User: Here is the target, gelsolin from Percomorphaceae: MAFEDAGERAGLQVWRVENMELVPVPVSLYGGFYSGDAYLVLKTQENRRGTMQHHLHYWIGSDCSQDERGAAAIFAVQMDDFLQGKPVQNREVQGHESRTFSGYFKTGLKYMVTPEPDSSTR

And here is the starting minibinder: SSKEKELEVLKKQKKELLIELFKLLEEYYSSKNKEEKKKLLRQLARVLKAIKIVRKMIKKVKEEIKKEENQ

This is the structural model for those sequences.
Amino acid sequence: MAFEDAGERAGLQVWRVENMELVPVPVSLYGGFYSGDAYLVLKTQENRRGTMQHHLHYWIGSDCSQDERGAAAIFAVQMDDFLQGKPVQNREVQGHESRTFSGYFKTGLKYMVTPEPDSSTR
Amino acid sequence: SSKEKELEVLKKQKKELLIELFKLLEEYYSSKNKEEKKKLLRQLARVLKAIKIVRKMIKKVKEEIKKEENQ
């Protein structure tokens, strides 16, 4: 399971949907989003009672294929189930992100040009 | 050609699977029944797997077409 460590500790976790697979993004690359891809972003916060609260976002790039958009949505539902249905799910669209989502990234959001597209998506 | 016809069939199959995927997602989000949601999760996982298989088949057929064009 590509997200078995999801929500274990307070903080921010980012995954990229690439070629229909969910892949962790290195922390050094947080805030950069490829326009051709979709991402899952999980914010985990410890509340006053010492329990974890999860805010799950899935971000859809403007050039994201229907294949990867669908995969991202399924991964979000699977992660919601893995976290026992307690996360707040939020859909984020490139260029129209919520202030909460944008606020996770101190240096702002950076949109990057997608590498050569997978021929199977055409 | 035979390969190009096969490619069009596969693309149609992928499109039908995507339609089913988004329909199942809509059902998942509208459901208030935990057992129904678990069933939908299993169906969603199966559809995703099927799409991955069809994507691989499409990629293989496209490579075969390209190889024949270079002969």
């Amino acid at each position: 399971m590509a997200f078995e460590d999801a929500g274990e500790r307070a903080g921010l976790q980012v995954w990229r949907v690439e070629n229909m697979e969910l892949v962790p993004v290195p922390v050094s690359l947080y805030g950069g989003f490829y326009s051709g891809d979709a991402y899952l972003v999980l914010k985990t916060q410890e509340n006053r009672r010492g329990t974890m609260q999860h805010h799950l976002h899935y971000w859809i790039g403007s050039d994201c294929s229907q294949d990867e958009r669908g995969a991202a949505a399924i991964f979000a539902v699977q992660m919601d189930d893995f976290l026992q249905g307690k996360p707040v799910q939020n859909r984020e669209v490139q260029g129209h992100e919520s202030r909460t989502f944008s606020g996770y990234f101190k240096t702002g959001l950076k949109y990057m040009v997608t590498p050569e597209p997978d021929s199977s998506t055409r | 050609s035979s390969k190009e016809k096969e490619l069009e069939v596969l693309k149609k199959q992928k499109k039908e699977l995507l339609i089913e995927l988004f329909k199942l997602l809509e059902e998942y989000y509208s459901s208030k029944n935990k057992e129904e949601k678990k069933k939908l999760l299993r169906q969603l996982a199966r559809v995703l797997k099927a799409i991955k298989i069809v994507r691989k088949m499409i990629k293989k057929v496209k490579e075969e077409i390209k190889k024949e064009e270079n002969q």

Where do they meet?

Advisor: The binder's two helices lie against a target helix running from Gln66 to Asp81, with a nonpolar middle and acidic residues at both ends. They also reach the target's Asn19 to Glu21 and its tail around Ser120. All structures and effects described here are computational predictions, judged at the interface rather than measured.

User: Binder Leu21 rests on target Gly70 and Ile74, and binder Leu48 on Ala71, Ile74 and Phe75. What happens with Leu21 to Tyr plus Leu48 to Ile?

Advisor: This mutant is predicted to bind far worse, with no reliable placement. Tyrosine may be too bulky here, though either edit could be responsible. The start remains the working design.

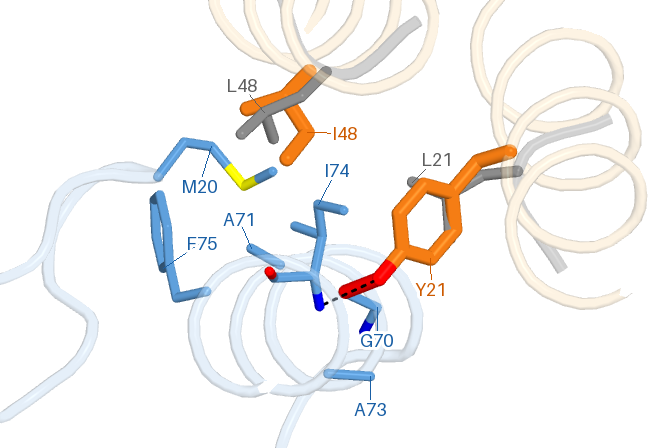
Leu21 to Tyr and Leu48 to Ile, with old side chains gray, new ones orange, and target residues, including Gly70, Ile74 and Phe75, blue. These views use one predicted model apiece and draw its polar contacts as dashes; the text follows the consensus of the predictions, so the two can differ.

User: What about Lys34 to Arg, Leu41 to Thr and Lys59 to Arg? Lys34 has no lasting partner, Leu41 contacts target Val77 and Asp81, and Lys59 grazes Ser119 and Ser120.

Advisor: Computed binding goes up, and all three edits enter the working design. Thr41 keeps the Val77 contact, Arg59 hydrogen-bonds to target Asn19, and Arg34 stays unengaged. The new bond may help, as may removing a greasy leucine from beside Asp81.

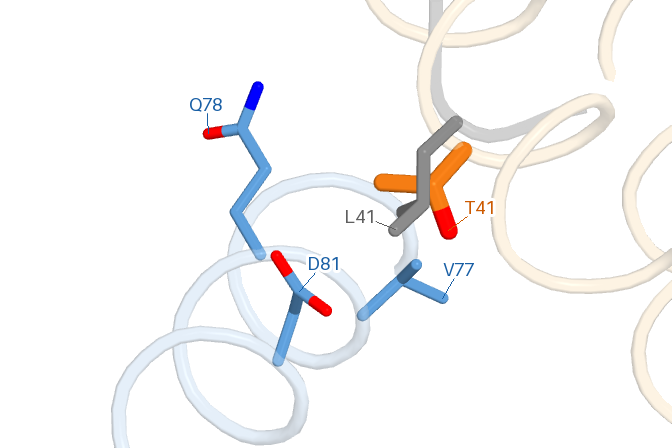
Leu41 to Thr beside target Val77, Gln78 and Asp81.

User: Take Phe22 to Val, Tyr29 to Leu and Arg59 to Gln. Phe22 lies against target Arg69 and Gly70, while Tyr29 and Arg59 hydrogen-bond to target Gln89 and Asn19, respectively.

Advisor: Computed binding goes down sharply. None of the replacements holds a contact, and binder Leu18 loses target Asp67. The shorter side chains probably cannot span the gap.

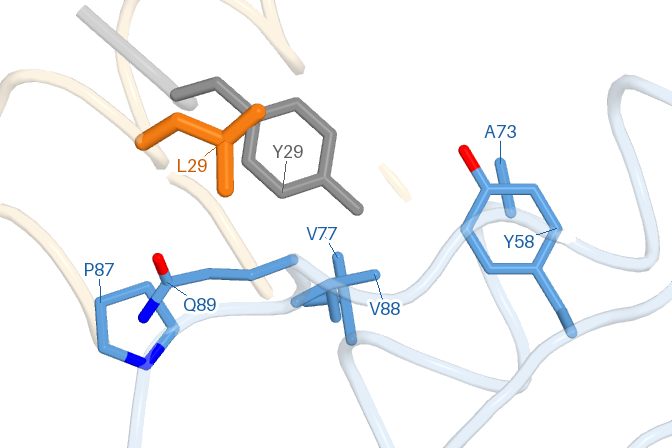
Tyr29 to Leu near target Val77 and Gln89.

User: How do Leu18 to Glu and Phe22 to Tyr fare? Leu18 touches target Gln66 and Asp67, and Phe22 touches Arg69 and Gly70.

Advisor: The mutant is predicted to bind much worse. Tyr22 hydrogen-bonds to Gln66 and Gly70, but Glu18 puts a negative charge beside Asp67, and binder Arg55 no longer nestles against that aspartate. Repulsion plausibly outweighs the added bonds.

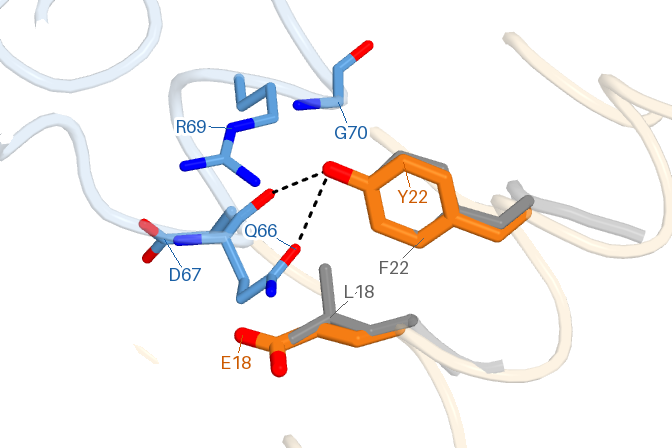
Phe22 to Tyr and Leu18 to Glu with target Gln66, Asp67, Arg69 and Gly70.

User: Binder Lys14 forms a salt bridge with target Asp67, and binder Leu44 meets Ile74 and Val77. What of Lys14 to Asp with Leu44 to Met?

Advisor: Predicted binding falls steeply, and the binder's position becomes uncertain. Turning an attraction to Asp67 into a repulsion is the likelier cause, but the methionine is not tested alone.

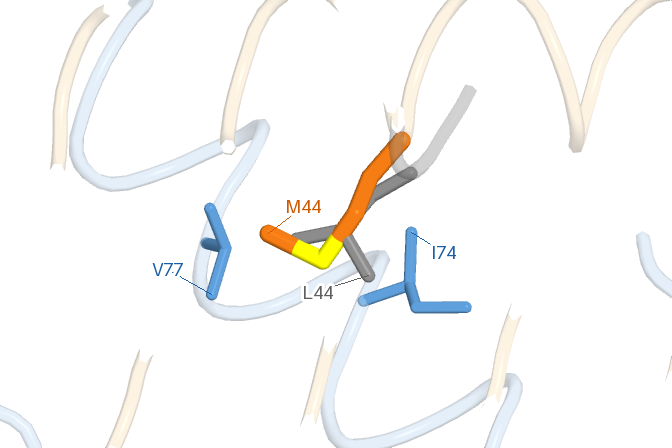
Leu44 to Met beside target Ile74 and Val77.

User: Consider Tyr28 to Ile and Lys52 to Tyr. Tyr28 touches target Val77 and hydrogen-bonds to Asp80; Lys52 touches target Met20 and pairs with Glu21.

Advisor: This one is predicted to bind far worse. Ile28 only brushes Val77, and Tyr52 finds no partner. The binder shifts, picking up other contacts but breaking its Lys14 bridge to Asp67. Losing two polar anchors may let it slide.

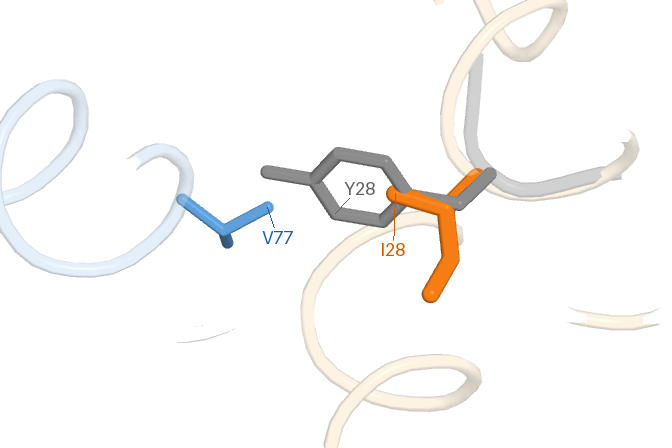
Tyr28 to Ile near target Val77, with the old binder overlaid on the new pose.

User: And Lys11 to Phe with Tyr28 to Arg? Lys11 holds no stable contact, while Tyr28 engages target Val77 and Asp80.

Advisor: The mutant is predicted to bind better and becomes the working design. Phe11 lies against target Thr121 and Arg122. Arg28 touches Val77, hydrogen-bonds to its backbone and bridges to Asp80 and Asp81. Binder Glu8 now pairs with Arg122, and binder Thr41 reaches Gln78 and bonds to Asp81. A cation suits the acidic pair and a ring gives the tail a surface to rest on, so both edits may contribute.

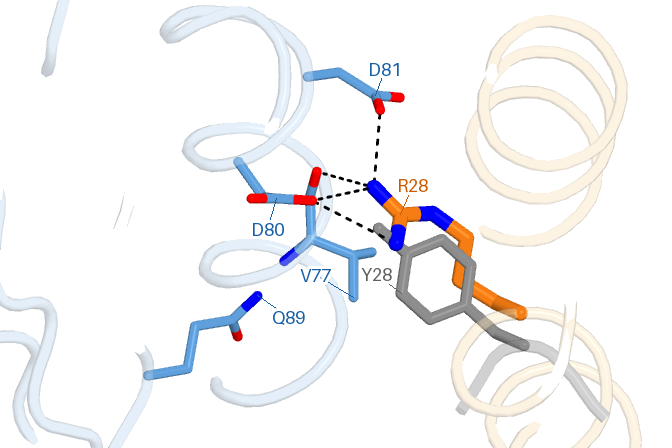
Tyr28 to Arg with target Val77, Asp80 and Asp81.

User: Suppose Arg28 to Glu, Lys52 to Ile and Arg55 to Lys come together. Arg28 bridges to target Asp80 and Asp81, and Lys52 to Glu21. Arg55 bridges to target Asp67 and Asp118 and also contacts Asn19, Met20 and Ser120.

Advisor: Computed binding drops a long way, and no dependable complex emerges. Charge probably matters, since two cations facing acidic residues disappear and one becomes an anion.

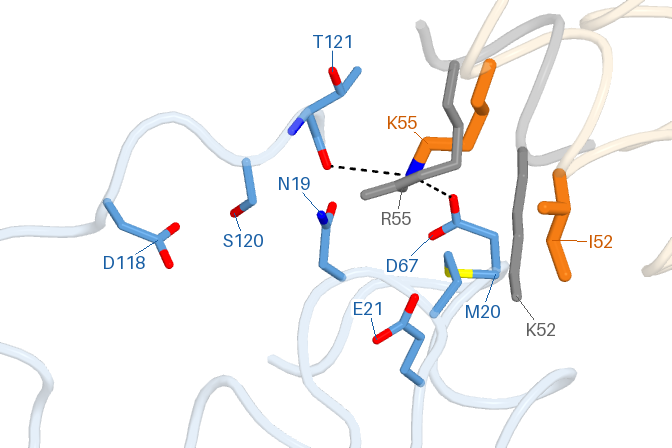
Arg55 to Lys and Lys52 to Ile near target Met20, Glu21, Asp67 and Asp118.

User: What do Thr41 to Met and Ala45 to Tyr do? Thr41 touches target Val77 and Gln78 and bonds to Asp81; Ala45 just reaches Gln78.

Advisor: Computed binding goes down. Tyr45 meets target Ile74 and hydrogen-bonds to Gln78, but Met41 retains only Val77, and binder Arg28 loses its Asp80 bridge and backbone bond. Extra bulk seems to disturb this polar network.

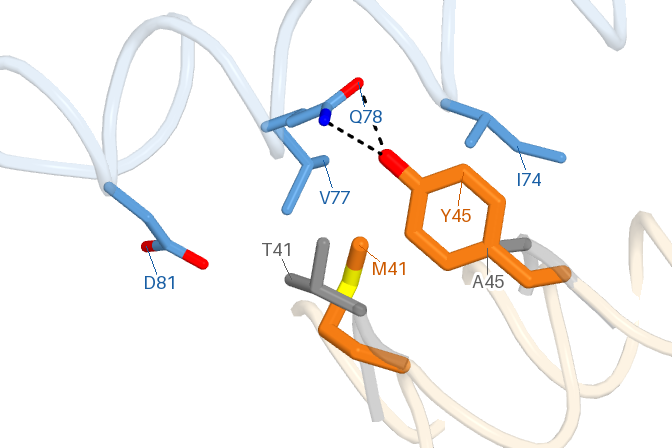
Thr41 to Met and Ala45 to Tyr with target Ile74, Val77, Gln78 and Asp81.

User: How about Arg28 to Glu, Lys52 to Arg and Arg59 to Thr? Arg28 pairs with target Asp80 and Asp81, Lys52 with Glu21, and Arg59 now contacts Ser119 and Ser120.

Advisor: It is predicted to bind far worse. Arg52 preserves the Glu21 bridge and Thr59 bonds to Ser119, but Glu28 keeps only its Val77 contact, and binder Thr41 lets go of Gln78 and Asp81. The charge reversal is the main suspect.

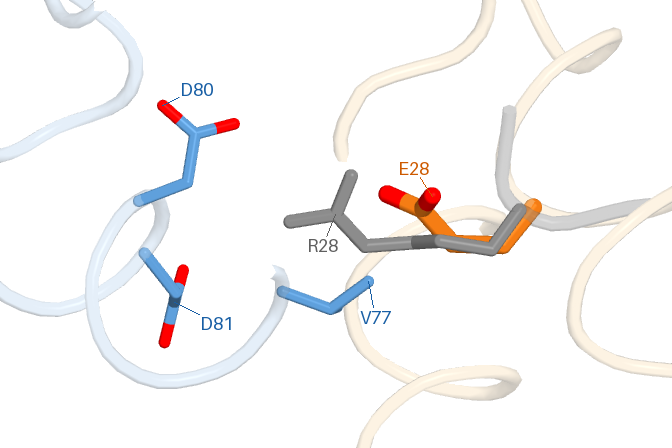
Arg28 to Glu beside target Val77, Asp80 and Asp81.

User: Take Glu8 to Asp, Leu25 to His and Lys62 to Asp. Glu8 pairs with target Arg122, Leu25 covers Ala73 and Val77, and Lys62 bonds to the backbone of Ser119 and Thr121.

Advisor: There is a large fall in computed binding, with no trustworthy pose to explain it. Histidine may be too polar for that patch, and aspartate cannot donate hydrogen bonds as lysine does.

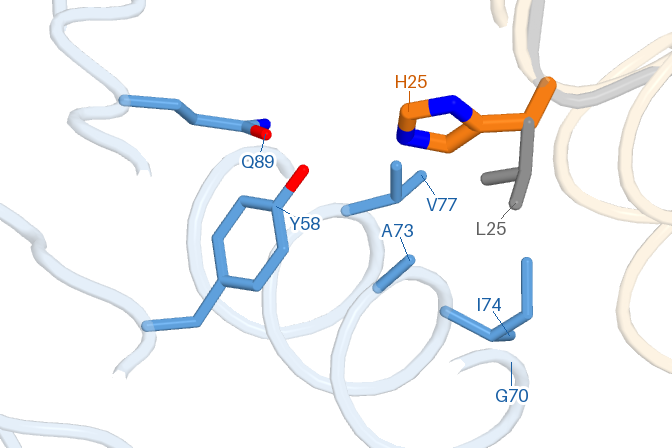
Leu25 to His near target Ala73, Ile74 and Val77.

User: Binder Leu25 sits on target Ala73 and Val77, and binder Leu44 on Ile74. What follows from Leu25 to Met and Leu44 to Ala?

Advisor: This mutant is predicted to bind worse. Met25 adds Ile74, which Ala44 still touches, but binder Arg28 loses its Asp80 bridge and backbone bond, and binder Thr41 loses Gln78. Alanine may leave the interface underfilled.

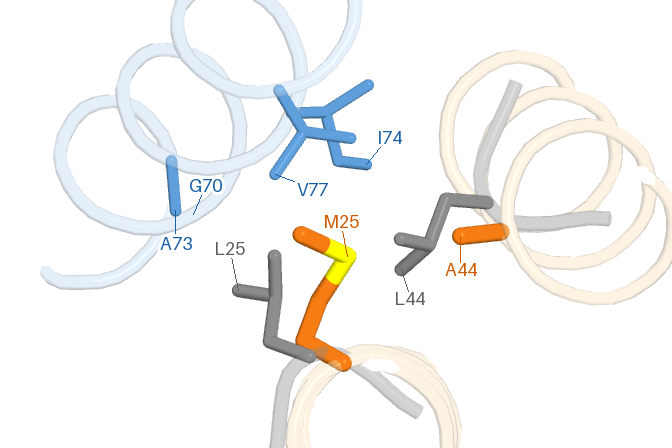
Leu25 to Met and Leu44 to Ala with target Ala73, Ile74 and Val77.

User: What about Glu8 to Ala, Phe11 to Arg and Leu21 to Ile? Glu8 bridges to target Arg122, Phe11 meets Thr121 and Arg122, and Leu21 meets Gly70 and Ile74.

Advisor: Computed binding is about level, so the working design stands. Ala8 loses the bridge and Ile21 keeps only Ile74, while Arg11 lies along Arg122 and bonds to its backbone. That bond and new ones from binder Lys14 and Arg34 may offset the losses.

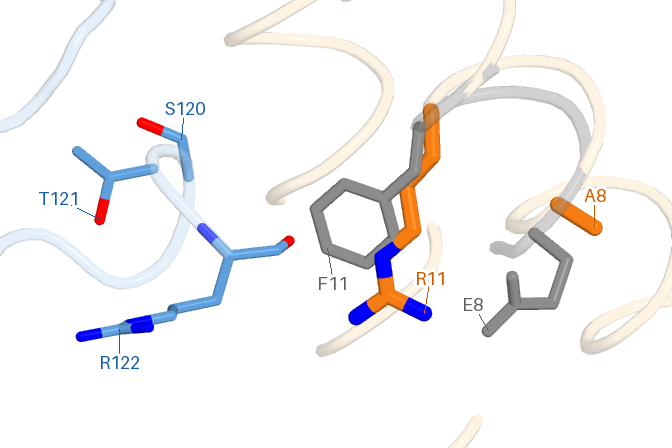
Phe11 to Arg and Glu8 to Ala beside target Ser120, Thr121 and Arg122.

User: Consider Lys14 to Arg, Leu21 to Tyr and Leu48 to Pro. Lys14 holds target Asp67 and Ser120, and both leucines contact Ile74.

Advisor: The mutant is predicted to bind much worse and cannot be placed with confidence. Proline tends to break helices, and Tyr21 again accompanies a large loss, though neither is isolated.

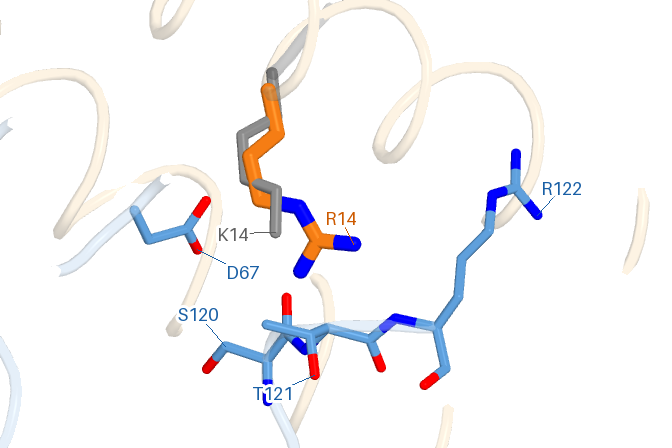
Lys14 to Arg near target Asp67 and Ser120, with the mutant overlaid on the earlier pose.

User: And Phe11 to Leu, Leu18 to Ile and Arg55 to Gln? Phe11 rests on the target's tail, Leu18 on Gln66, and Arg55 links Asp67 and Asp118.

Advisor: Computed binding goes far down, leaving the arrangement unresolved. Neutral glutamine cannot form Arg55's salt bridges, which probably matters more than the two nonpolar swaps.

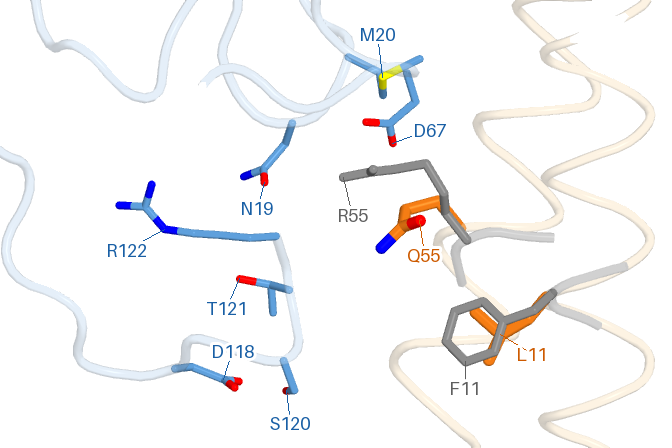
Arg55 to Gln and Phe11 to Leu with target Asp67, Asp118, Thr121 and Arg122.

User: Binder Lys37 skims target Asp81, while binder Arg55 bridges to Asp67 and Asp118 and bonds to Asn19 and Ser120. What of Lys37 to His with Arg55 to Lys?

Advisor: That is predicted to bind far worse. His37 remains marginal, and Lys55 keeps both bridges but neither hydrogen bond. Binder Glu8 and Phe11 also lose tail contacts. Charge alone appears insufficient, perhaps because arginine's broad guanidinium group serves more partners at once.

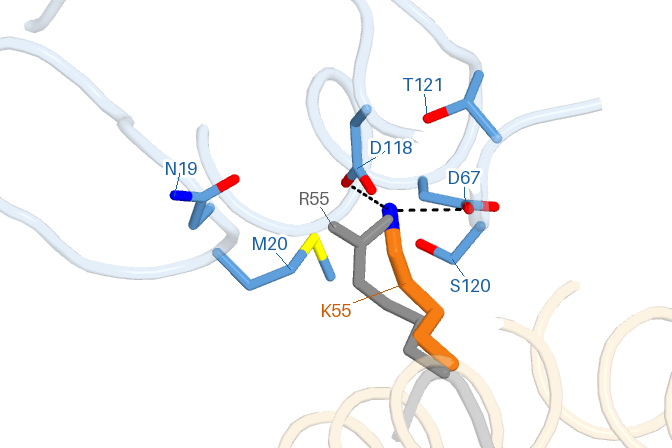
Arg55 to Lys among target Asn19, Asp67, Asp118 and Ser120.

User: How do Phe11 to Tyr and Leu44 to Arg fare? Phe11 touches target Thr121 and Arg122, and Leu44 touches Ile74.

Advisor: Predicted binding goes down heavily, and no clear docking remains. Pushing a charge against nonpolar Ile74 seems costlier than adding a hydroxyl to the ring.

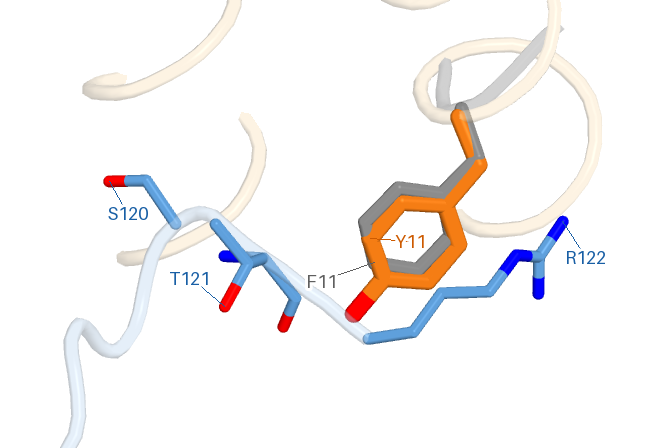
Phe11 to Tyr near target Thr121 and Arg122, with the mutant overlaid on the earlier pose.

User: Take Leu21 to Ile and Lys38 to Met. Leu21 contacts target Gly70 and Ile74, and Lys38 grazes Asp81.

Advisor: Computed binding is essentially unchanged, and neither edit is kept. Ile21 gives up Gly70, while Met38 settles against Asp81. Binder position 21 seems to tolerate a similarly sized aliphatic residue.

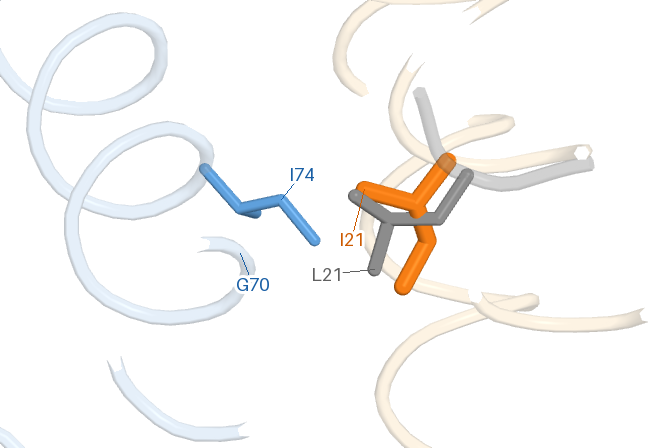
Leu21 to Ile beside target Gly70 and Ile74.

User: What happens with Glu8 to Lys and Lys14 to Tyr? The old residues bridge to target Arg122 and Asp67, respectively.

Advisor: The mutant is predicted to bind much worse. Tyr14 hydrogen-bonds to Asp67, but both bridges vanish, and binder Phe11 and Arg55 lose contacts. Since an earlier mutant tolerates losing Glu8, the likelier causes are the missing Lys14 charge or repulsion between Lys8 and Arg122.

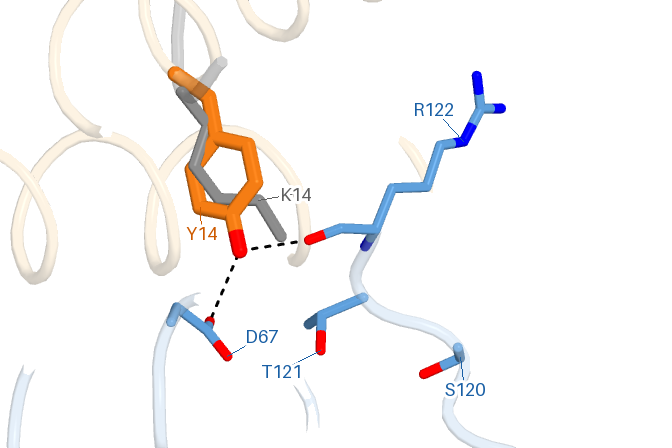
Lys14 to Tyr with target Asp67, Ser120 and Arg122.

User: Which design comes out best?

Advisor: The working design, carrying Lys11 to Phe, Tyr28 to Arg, Lys34 to Arg, Leu41 to Thr and Lys59 to Arg, is predicted to bind far better than the start, with a confidently modelled interface: SSKEKELEVLFKQKKELLIELFKLLEERYSSKNREEKKKLTRQLARVLKAIKIVRKMIRKVKEEIKKEENQ

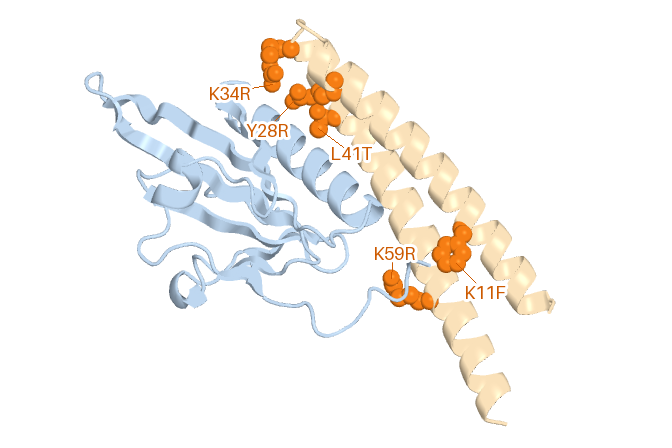
The final complex, with the target pale blue, the binder pale orange and side chains that differ from the start as orange spheres.

User: So what does this target want from a binder?

Advisor: The predictions favor a nonpolar center flanked by positive charges, although grouped edits leave individual roles inferred. Medium aliphatic side chains at binder positions 21, 25, 44 and 48, together with Phe22, cover the target helix around Ile74.

At one end, binder Lys14 and Arg55 pair with target Asp67, with arginine apparently preferred at 55, and binder Lys52 pairs with target Glu21. At the other, binder Arg28 and Arg34 both end up bridging to Asp80 and Asp81, beside a small polar Thr41. Binder Phe11, Arg59 and Lys62 hold the target's tail, where position 11 shows some latitude.

The predictions argue against acids at binder positions 14, 18 and 28, shortened side chains that give up polar anchors, and large polar rings, charges or proline in place of the central leucines.